Side-chain substitutions in a nanobody against a DUF3805 protein

A lone arginine stood out on the target, a DUF3805 domain-containing protein from Gammaproteobacteria. It was the only basic residue in a site otherwise made largely of acidic and hydrophobic side chains, spread over strands, loops and a helical stretch. All structures and all changes in binding described here were computed, and none was checked by measurement.

Target sequence: MQMLETDWWTIELPPEWEAEQDDEVVVIEDEDGVSCIEISSLVREDGVVSDADLAGFSLDLREEGHTSRPVSVGAWRGELFVHDDAEHHWREWFLRQGGHFVYIAYHCLLEHKHMDDAAVDEILATLEPRNAA

Starting nanobody sequence: QVQLQESGGGLVQAGGSLRLSCAVSGSGFNDVIMDWYRQAPGKQRELVASLSPLGEADYADSVKGRFTITRDNAKNTVYLQMNSLKPEDTAVYYCHAIVFEKYPRIKFKEYWGQGTQVTVSS

In silico complex, binder last:
């Protein structure tokens, strides 16, 4: 496991998973190109991310007819949407912890659906918030 | 892509009222957290009021009951109504937005206005 550290969170990656860090999004892919995880985050230093904030950010998914289930991922709480489109299988998390919010999108081609679920779940279980110094 | 422009600041006597406006231009107004922050000289910037994408408002304790945040979707404008103003409310007030952008890649992005001065004299 190799630790990836950003200003607002850390995650542990197995050696076959690589990350590309953009100022706004972190993209994590396995070596075989089967699976892609994208993480975007937000920190409200003086506030708390609320359930109303989460519901607002996920409104488009609900209006498209997708449903969610409540989840806990390590220290994070929120909702998970699971759905397919014409080409890809998607798992989208809207998670909060205190003033931290993360959006996580996992996708793979439909033919690879569920192949990496356990690995993705193990990776995301290591996601931890960091506070600004 | 989003731009924020504050207006409505100025000098007012204690006990008076002001209404700040924040004009929002660009795409994506529906999926936006809108905030007002303020910063007094020599102080850290503080959150004053917040309006969730679904329209729920929250306020700092120091302004509860005196300040009201609202939005007008037809005008793409957010307001801060400030009543019963005190000298302690003197600060630069900033409009702030958190946008959940969908294109080209799904991400959060923050935008700040340039600020408007509010001065409350006794």
């Amino acid at each position: 496991m190799q630790m990836l550290e950003t200003d607002w969170w850390t995650i542990e990656l197995p050696p076959e998973w690589e990350a590309e860090q953009d100022d706004e999004v972190v993209v994590i892919e396995d070596e075989d190109g089967v699976s892609c995880i994208e993480i975007s985050s937000l920190v409200r230093e003086d506030g708390v991310v609320s359930d109303a904030d989460l519901a607002g950010f996920s409104l488009d998914l609900r209006e498209e007819g997708h449903t969610s289930r409540p989840v806990s991922v390590g220290a994070w709480r929120g909702e998970l949407f699971v759905h397919d489109d014409a080409e890809h299988h998607w798992r989208e998390w809207f998670l909060r912890q205190g003033g931290h919010f993360v959006y996580i999108a996992y996708h793979c081609l439909l033919e690879h659906k569920h192949m990496d679920d356990a690995a993705v779940d193990e990776i995301l279980a290591t996601l931890e918030p960091r506070n600004a110094a | 892509q989003v731009q924020l422009q504050e207006s409505g600041g100025g000098l007012v006597q204690a006990g008076g009222s002001l209404r700040l406006s924040c004009a929002v231009s660009g795409s994506g107004f529906n999926d936006v957290i809108m905030d007002w922050y303020r910063q007094a000289p020599g102080k850290q910037r503080e959150l004053v009021a917040s309006l969730s994408p679904l329209g729920e408002a929250d306020y700092a304790d120091s302004v509860k009951g005196r300040f009201t945040i609202t939005r007008d979707n037809a005008k793409n404008t957010v307001y801060l109504q400030m009543n019963s103003l005190k000298p302690e409310d003197t600060a630069v007030y900033y409009c702030h937005a958190i946008v959940f952008e969908k294109y080209p890649r799904i991400k959060f992005k923050e935008y700040w206005g340039q600020g408007t001065q509010v001065t409350v004299s006794s």

Residues were numbered sequentially along each chain, without an antibody numbering scheme. In the starting model, the binder's CDR1 and CDR2 lay against the target's helix and its arginine, Arg44, while CDR3 reached across the strands. Each variant was made from the baseline, meaning the best design so far, and compared with it.

1. Leu54Gly removed a CDR2 side chain that had rested on Ala55 and Gly56 in the target's helix. The result was a predicted loss, and the baseline was kept. Gly54 made no lasting contact, and the binder's Lys102 lost its salt bridge to target Asp60, although new polar contacts formed elsewhere in CDR3. Glycine probably gave up useful nonpolar packing and may also have loosened the loop.

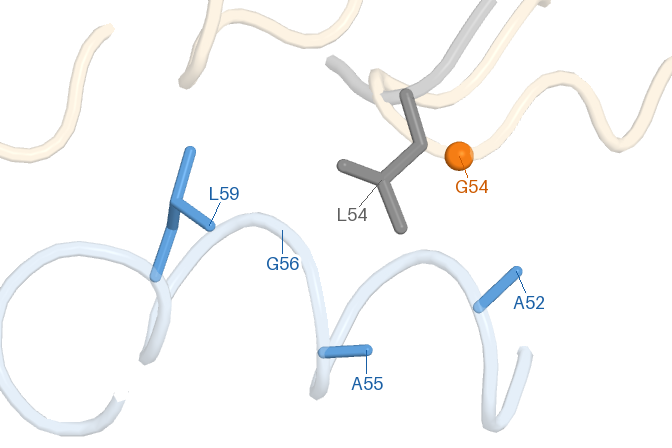
Leu54Gly is shown near Ala52, Ala55, Gly56 and Leu59, with the old side chain in gray, the new residue in orange and the target's residues in blue. In every panel, a dashed line is a polar contact in that particular model; the discussion ignores those that don't recur across predictions.

2. Pro53Ala replaced the neighboring CDR2 proline, which had touched target Gly56. Predicted binding was essentially unchanged, so the substitution was not adopted. Ala53 touched the same glycine, suggesting that this contact did not require the proline ring.

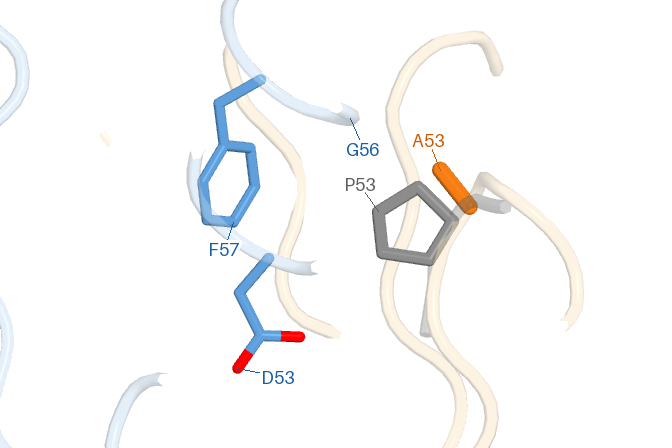
Pro53Ala is shown with target Asp53, Gly56 and Phe57.

3. Asp35Glu lengthened the CDR1 acid that formed a salt bridge with target Arg44. A predicted loss followed, and Asp35 stayed. Glutamate still made the bridge, but the binder's Ile98 no longer lay against Arg44. The extra methylene may have shifted the arginine out of that packing, so the right charge alone was apparently not enough.

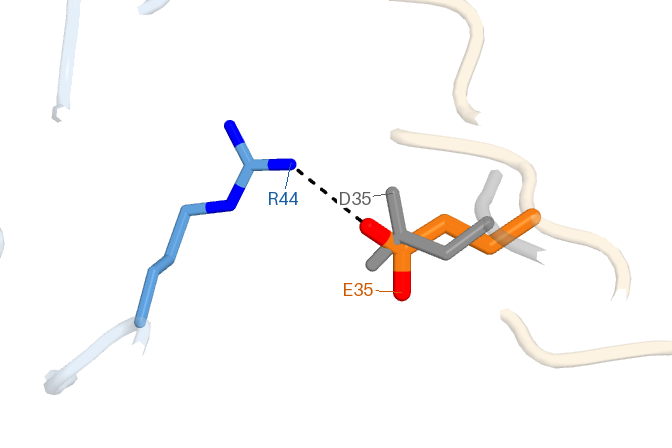
Asp35Glu is shown with target Arg44.

4. Ile106Ala trimmed a CDR3 side chain that had leaned on target Tyr103. This gave a predicted gain and became the baseline. Ala106 still reached Tyr103, while its neighbors made new contacts: binder Arg105 met target Val27 and formed a salt bridge with Glu38, and binder Phe108 reached target Val102. The smaller residue probably let the loop settle closer to the strands.

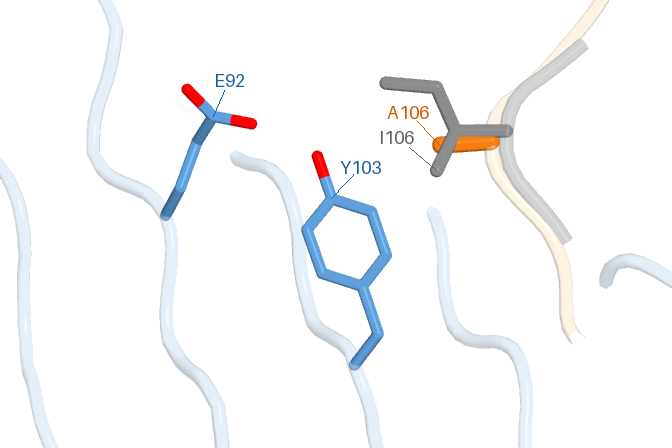
Ile106Ala is shown with target Glu92 and Tyr103.

5. Pro53Ile and Leu54Pro together moved the CDR2 proline along by one position. The old Pro53 had touched target Gly56, and Leu54 had touched Ala55 and Gly56. The prediction showed no clear change, and the baseline stood. Ile53 contacted target Gly56 and Phe57 and Pro54 contacted Ala52, while binder Arg105 lost touch with target Val27. One set of nonpolar contacts seemed to have been traded for another of similar value.

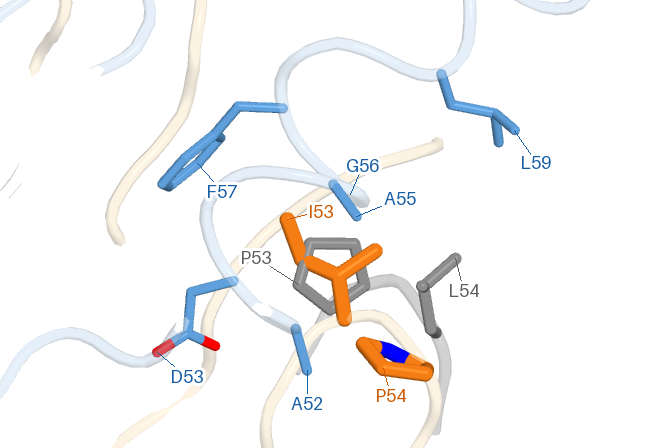
Pro53Ile and Leu54Pro are shown with target Ala52, Asp53, Ala55, Gly56, Phe57 and Leu59.

6. Pro53Ala again replaced the proline lying on target Gly56, this time in a binder carrying Ala106. Here it produced a predicted gain and was carried forward. Ala53 only grazed Gly56, but binder Leu54 exchanged its contact with Gly56 for one with target Leu59, and framework Tyr37 met target Asp46. Removing the ring may have allowed a small repositioning. Since the same substitution was neutral in variant 2, any benefit apparently depended on the rest of the binder.

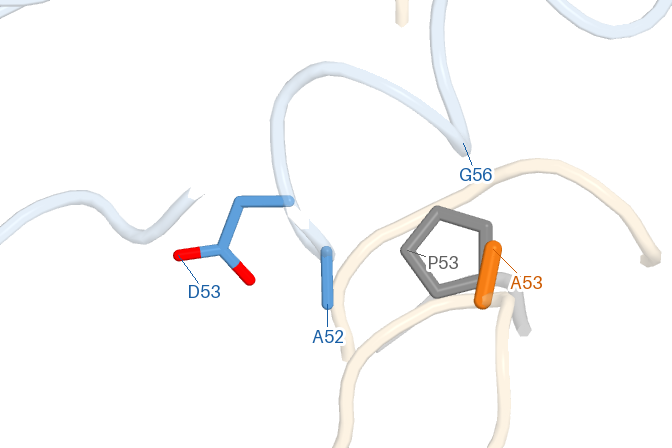
Pro53Ala is shown with target Ala52, Asp53 and Gly56.

7. Phe100His and Phe108Ile changed both phenylalanines of CDR3. Phe100 had sat against target Phe57, Phe94 and Tyr103. Phe108 had spread over target Ser40, Ser41, Leu42, Phe57, Phe101, Val102 and Tyr103, with a backbone hydrogen bond to Ser40. The pair brought a predicted loss and was discarded. His100 hydrogen-bonded to target Asp60 and Tyr103 but left Phe57. Ile108 kept the backbone bond, yet packed only on Phe57, Phe101 and Tyr103, and binder Ser50 lost its hydrogen bond to target Arg44. The new polar bonds probably could not repay the thinner hydrophobic packing, though the two substitutions could not be judged separately.

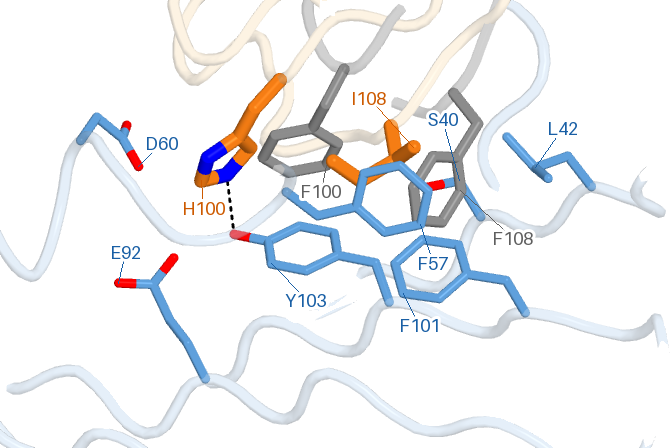
Phe100His and Phe108Ile are shown with target Ser40, Leu42, Phe57, Asp60, Glu92, Phe101 and Tyr103.

8. Val32Ala in CDR1 was combined with Lys107Gln in CDR3. Val32 had no consistent contact with the target, whereas Lys107 had formed a salt bridge with target Asp23 and touched Val25. With a predicted gain, this variant became the baseline. Ala32 also stayed off the target. Gln107 hydrogen-bonded to the backbone of target Glu24 and lay against Glu24 and Val25, while binder Lys109 took over the bridge to Asp23. The acidic loop may have been better served by an amide and a lysine than by two lysines, but an indirect effect of Ala32 could not be excluded.

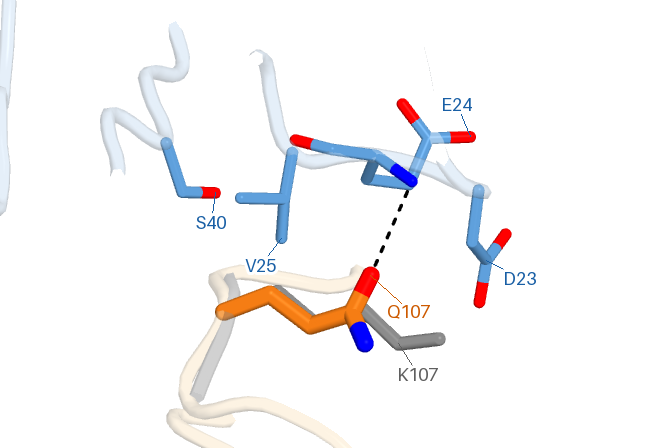
Lys107Gln is shown with target Asp23, Glu24, Val25 and Ser40.

9. Ser52Thr added a methyl group to a CDR2 serine that had touched target Ala52 and Asp53. Predicted binding held level, and the serine was retained. Thr52 touched only Ala52, which suggested that the contact with Asp53 mattered little.

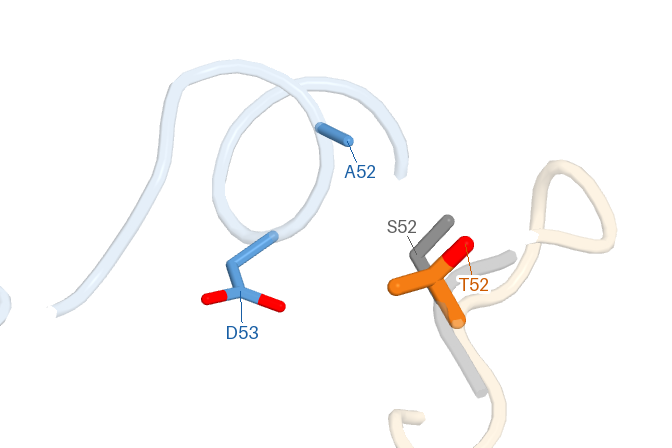
Ser52Thr is shown with target Ala52 and Asp53.

10. Leu54Pro alone replaced the leucine that now rested on target Ala52 and Leu59. Neither a gain nor a loss was predicted, and the baseline remained. Pro54 kept the contact with Ala52 but not with Leu59. Unlike glycine in variant 1, proline still offered the helix a nonpolar surface and restrained the backbone, and either property might have sufficed.

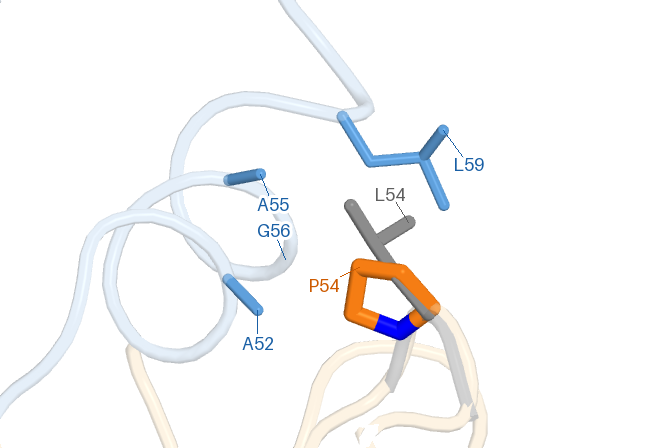
Leu54Pro is shown with target Ala52, Ala55, Gly56 and Leu59.

11. Glu56Ser shortened a CDR2 side chain that had lain against target Ala52. It made no appreciable difference to predicted binding and was not kept. Ser56 scarcely reached Ala52, and binder Ser52 also lost contact with it. The glutamate had no salt bridge to give up, and its packing was probably of little value.

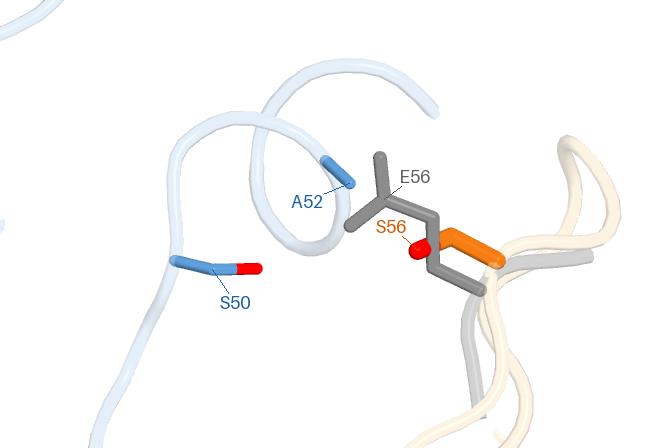
Glu56Ser is shown with target Ser50 and Ala52.

12. Leu54Pro was next paired with Phe100Tyr. Leu54 had touched target Ala52 and Leu59, and Phe100 had nestled among target Phe57, Phe94 and Tyr103. The outcome was a large predicted loss, leaving the baseline in place. Pro54 lay on target Ala52 and Gly56, but Tyr100 lost the aromatic cluster and merely brushed Asp60. Binder Phe108 also lost its packing on target Ser40 and Ser41. Because Leu54Pro alone was neutral in variant 10, the tyrosine was the likely cause. Its hydroxyl may have been too bulky or too polar to bury there.

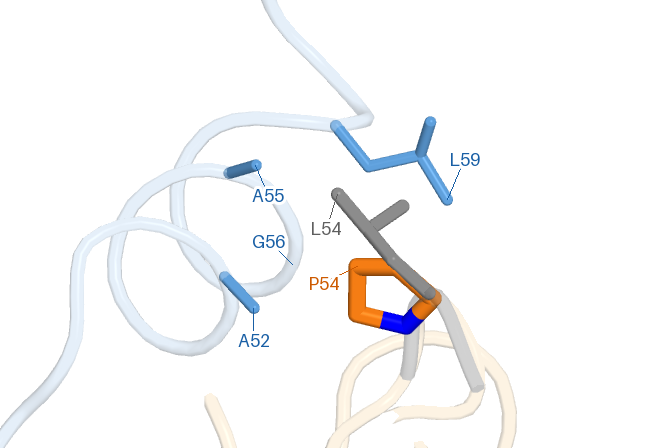
Leu54Pro is shown with target Ala52, Ala55, Gly56 and Leu59.

13. Ser52Thr and Leu54Pro were combined in CDR2, where Ser52 had touched target Ala52 and Asp53, and Leu54 had touched Ala52 and Leu59. Predicted binding stayed about the same, as did the choice of baseline. Thr52 contacted target Ala52, and Pro54 contacted Ala55. The helix seemed to accept several arrangements of this loop.

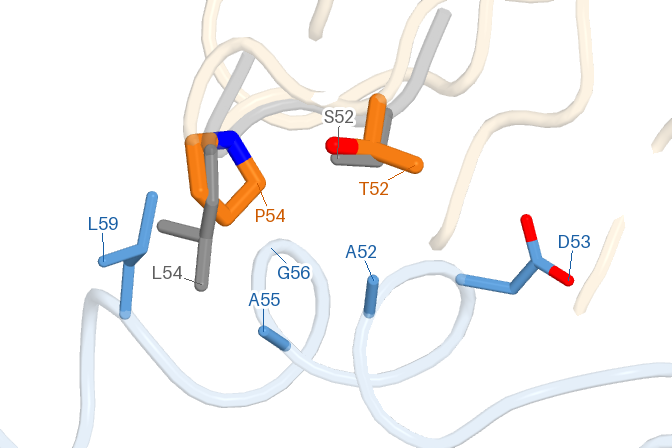
Ser52Thr and Leu54Pro are shown with target Ala52, Asp53, Ala55, Gly56 and Leu59.

14. Ser52Thr was joined by Glu56Ser. Both original residues had lain against target Ala52, and Ser52 had also reached Asp53. No real change was predicted, and the pair was set aside. Thr52 stayed on Ala52, Ser56 hardly touched it, and binder Phe108 lost its packing on target Ser40. As with the single substitutions, little appeared to depend on the exact side chains here.

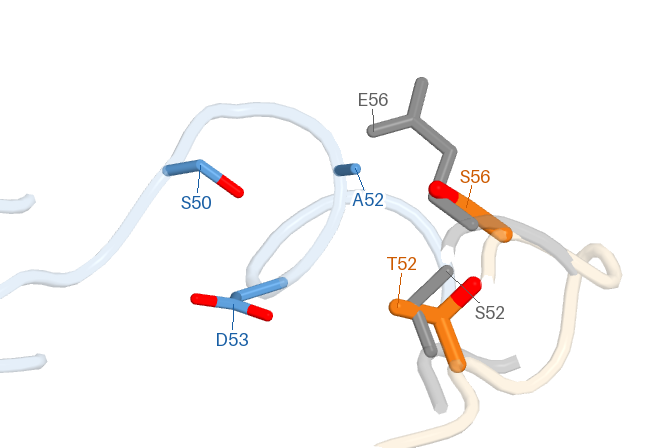
Ser52Thr and Glu56Ser are shown with target Ser50, Ala52 and Asp53.

15. Asn30Ser in CDR1 accompanied Ser50Arg in CDR2. Asn30 had only skimmed target Leu59, while the binder's Ser50 had hydrogen-bonded to target Arg44. The predicted effect was neutral, and the baseline was retained. Ser30 remained marginal. Arg50 formed a salt bridge with target Asp53 but put a positive charge beside Arg44, and binder Glu56 came close to the like-charged Asp53. Attraction and repulsion may have roughly cancelled.

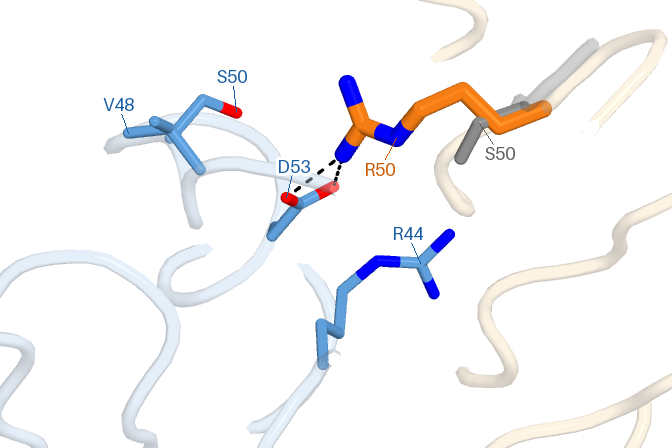
Ser50Arg is shown with target Arg44, Val48, Ser50 and Asp53.

The best design overall was variant 8, carrying Val32Ala, Pro53Ala, Ile106Ala and Lys107Gln. It showed a large predicted gain over the starting nanobody, and its interface was modelled with confidence.

Final nanobody sequence: QVQLQESGGGLVQAGGSLRLSCAVSGSGFNDAIMDWYRQAPGKQRELVASLSALGEADYADSVKGRFTITRDNAKNTVYLQMNSLKPEDTAVYYCHAIVFEKYPRAQFKEYWGQGTQVTVSS

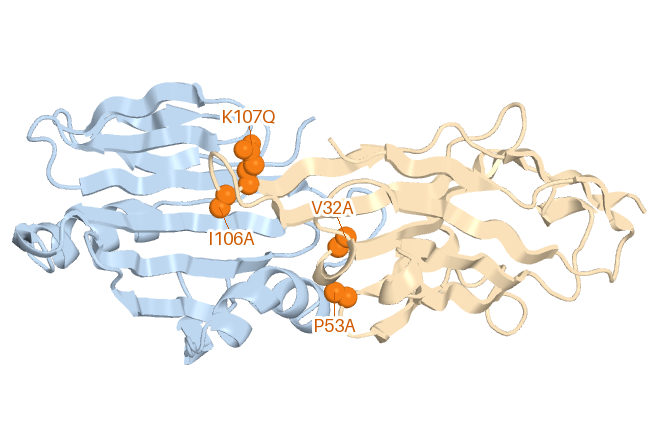
The whole final complex is shown with the target in pale blue, the binder in pale orange and the side chains that differ from the start as orange spheres.

The predictions favored a binder that covered the target's hydrophobic patch of Leu42, Phe57, Phe94, Phe101 and Tyr103 with phenylalanines at positions 100 and 108, supported by Ile33 and Ile98. A small residue at binder position 106 appeared to help CDR3 lie close to the strands, with the backbone of Phe108 bonded to target Ser40.

Around this core, the preferred design met target Arg44 with a short acid, Asp35, and a hydrogen bond from binder Ser50. Its Lys102, Arg105 and Lys109 paired with the target's acids: Asp60, Asp22 and Glu38, and Asp23, respectively. A neutral amide at binder position 107 suited the backbone of target Glu24, although it was tested only alongside Ala32. Against the helix, alanine was favored at binder position 53 once Ala106 was present, leucine or proline served at 54, and positions 52 and 56 tolerated the modest changes tried.

The predictions argued against glycine at binder position 54, a longer acid at 35, and tyrosine at 100 or the joint replacement of both CDR3 phenylalanines. In these models, extra hydrogen bonds and salt bridges did not make up for lost hydrophobic packing.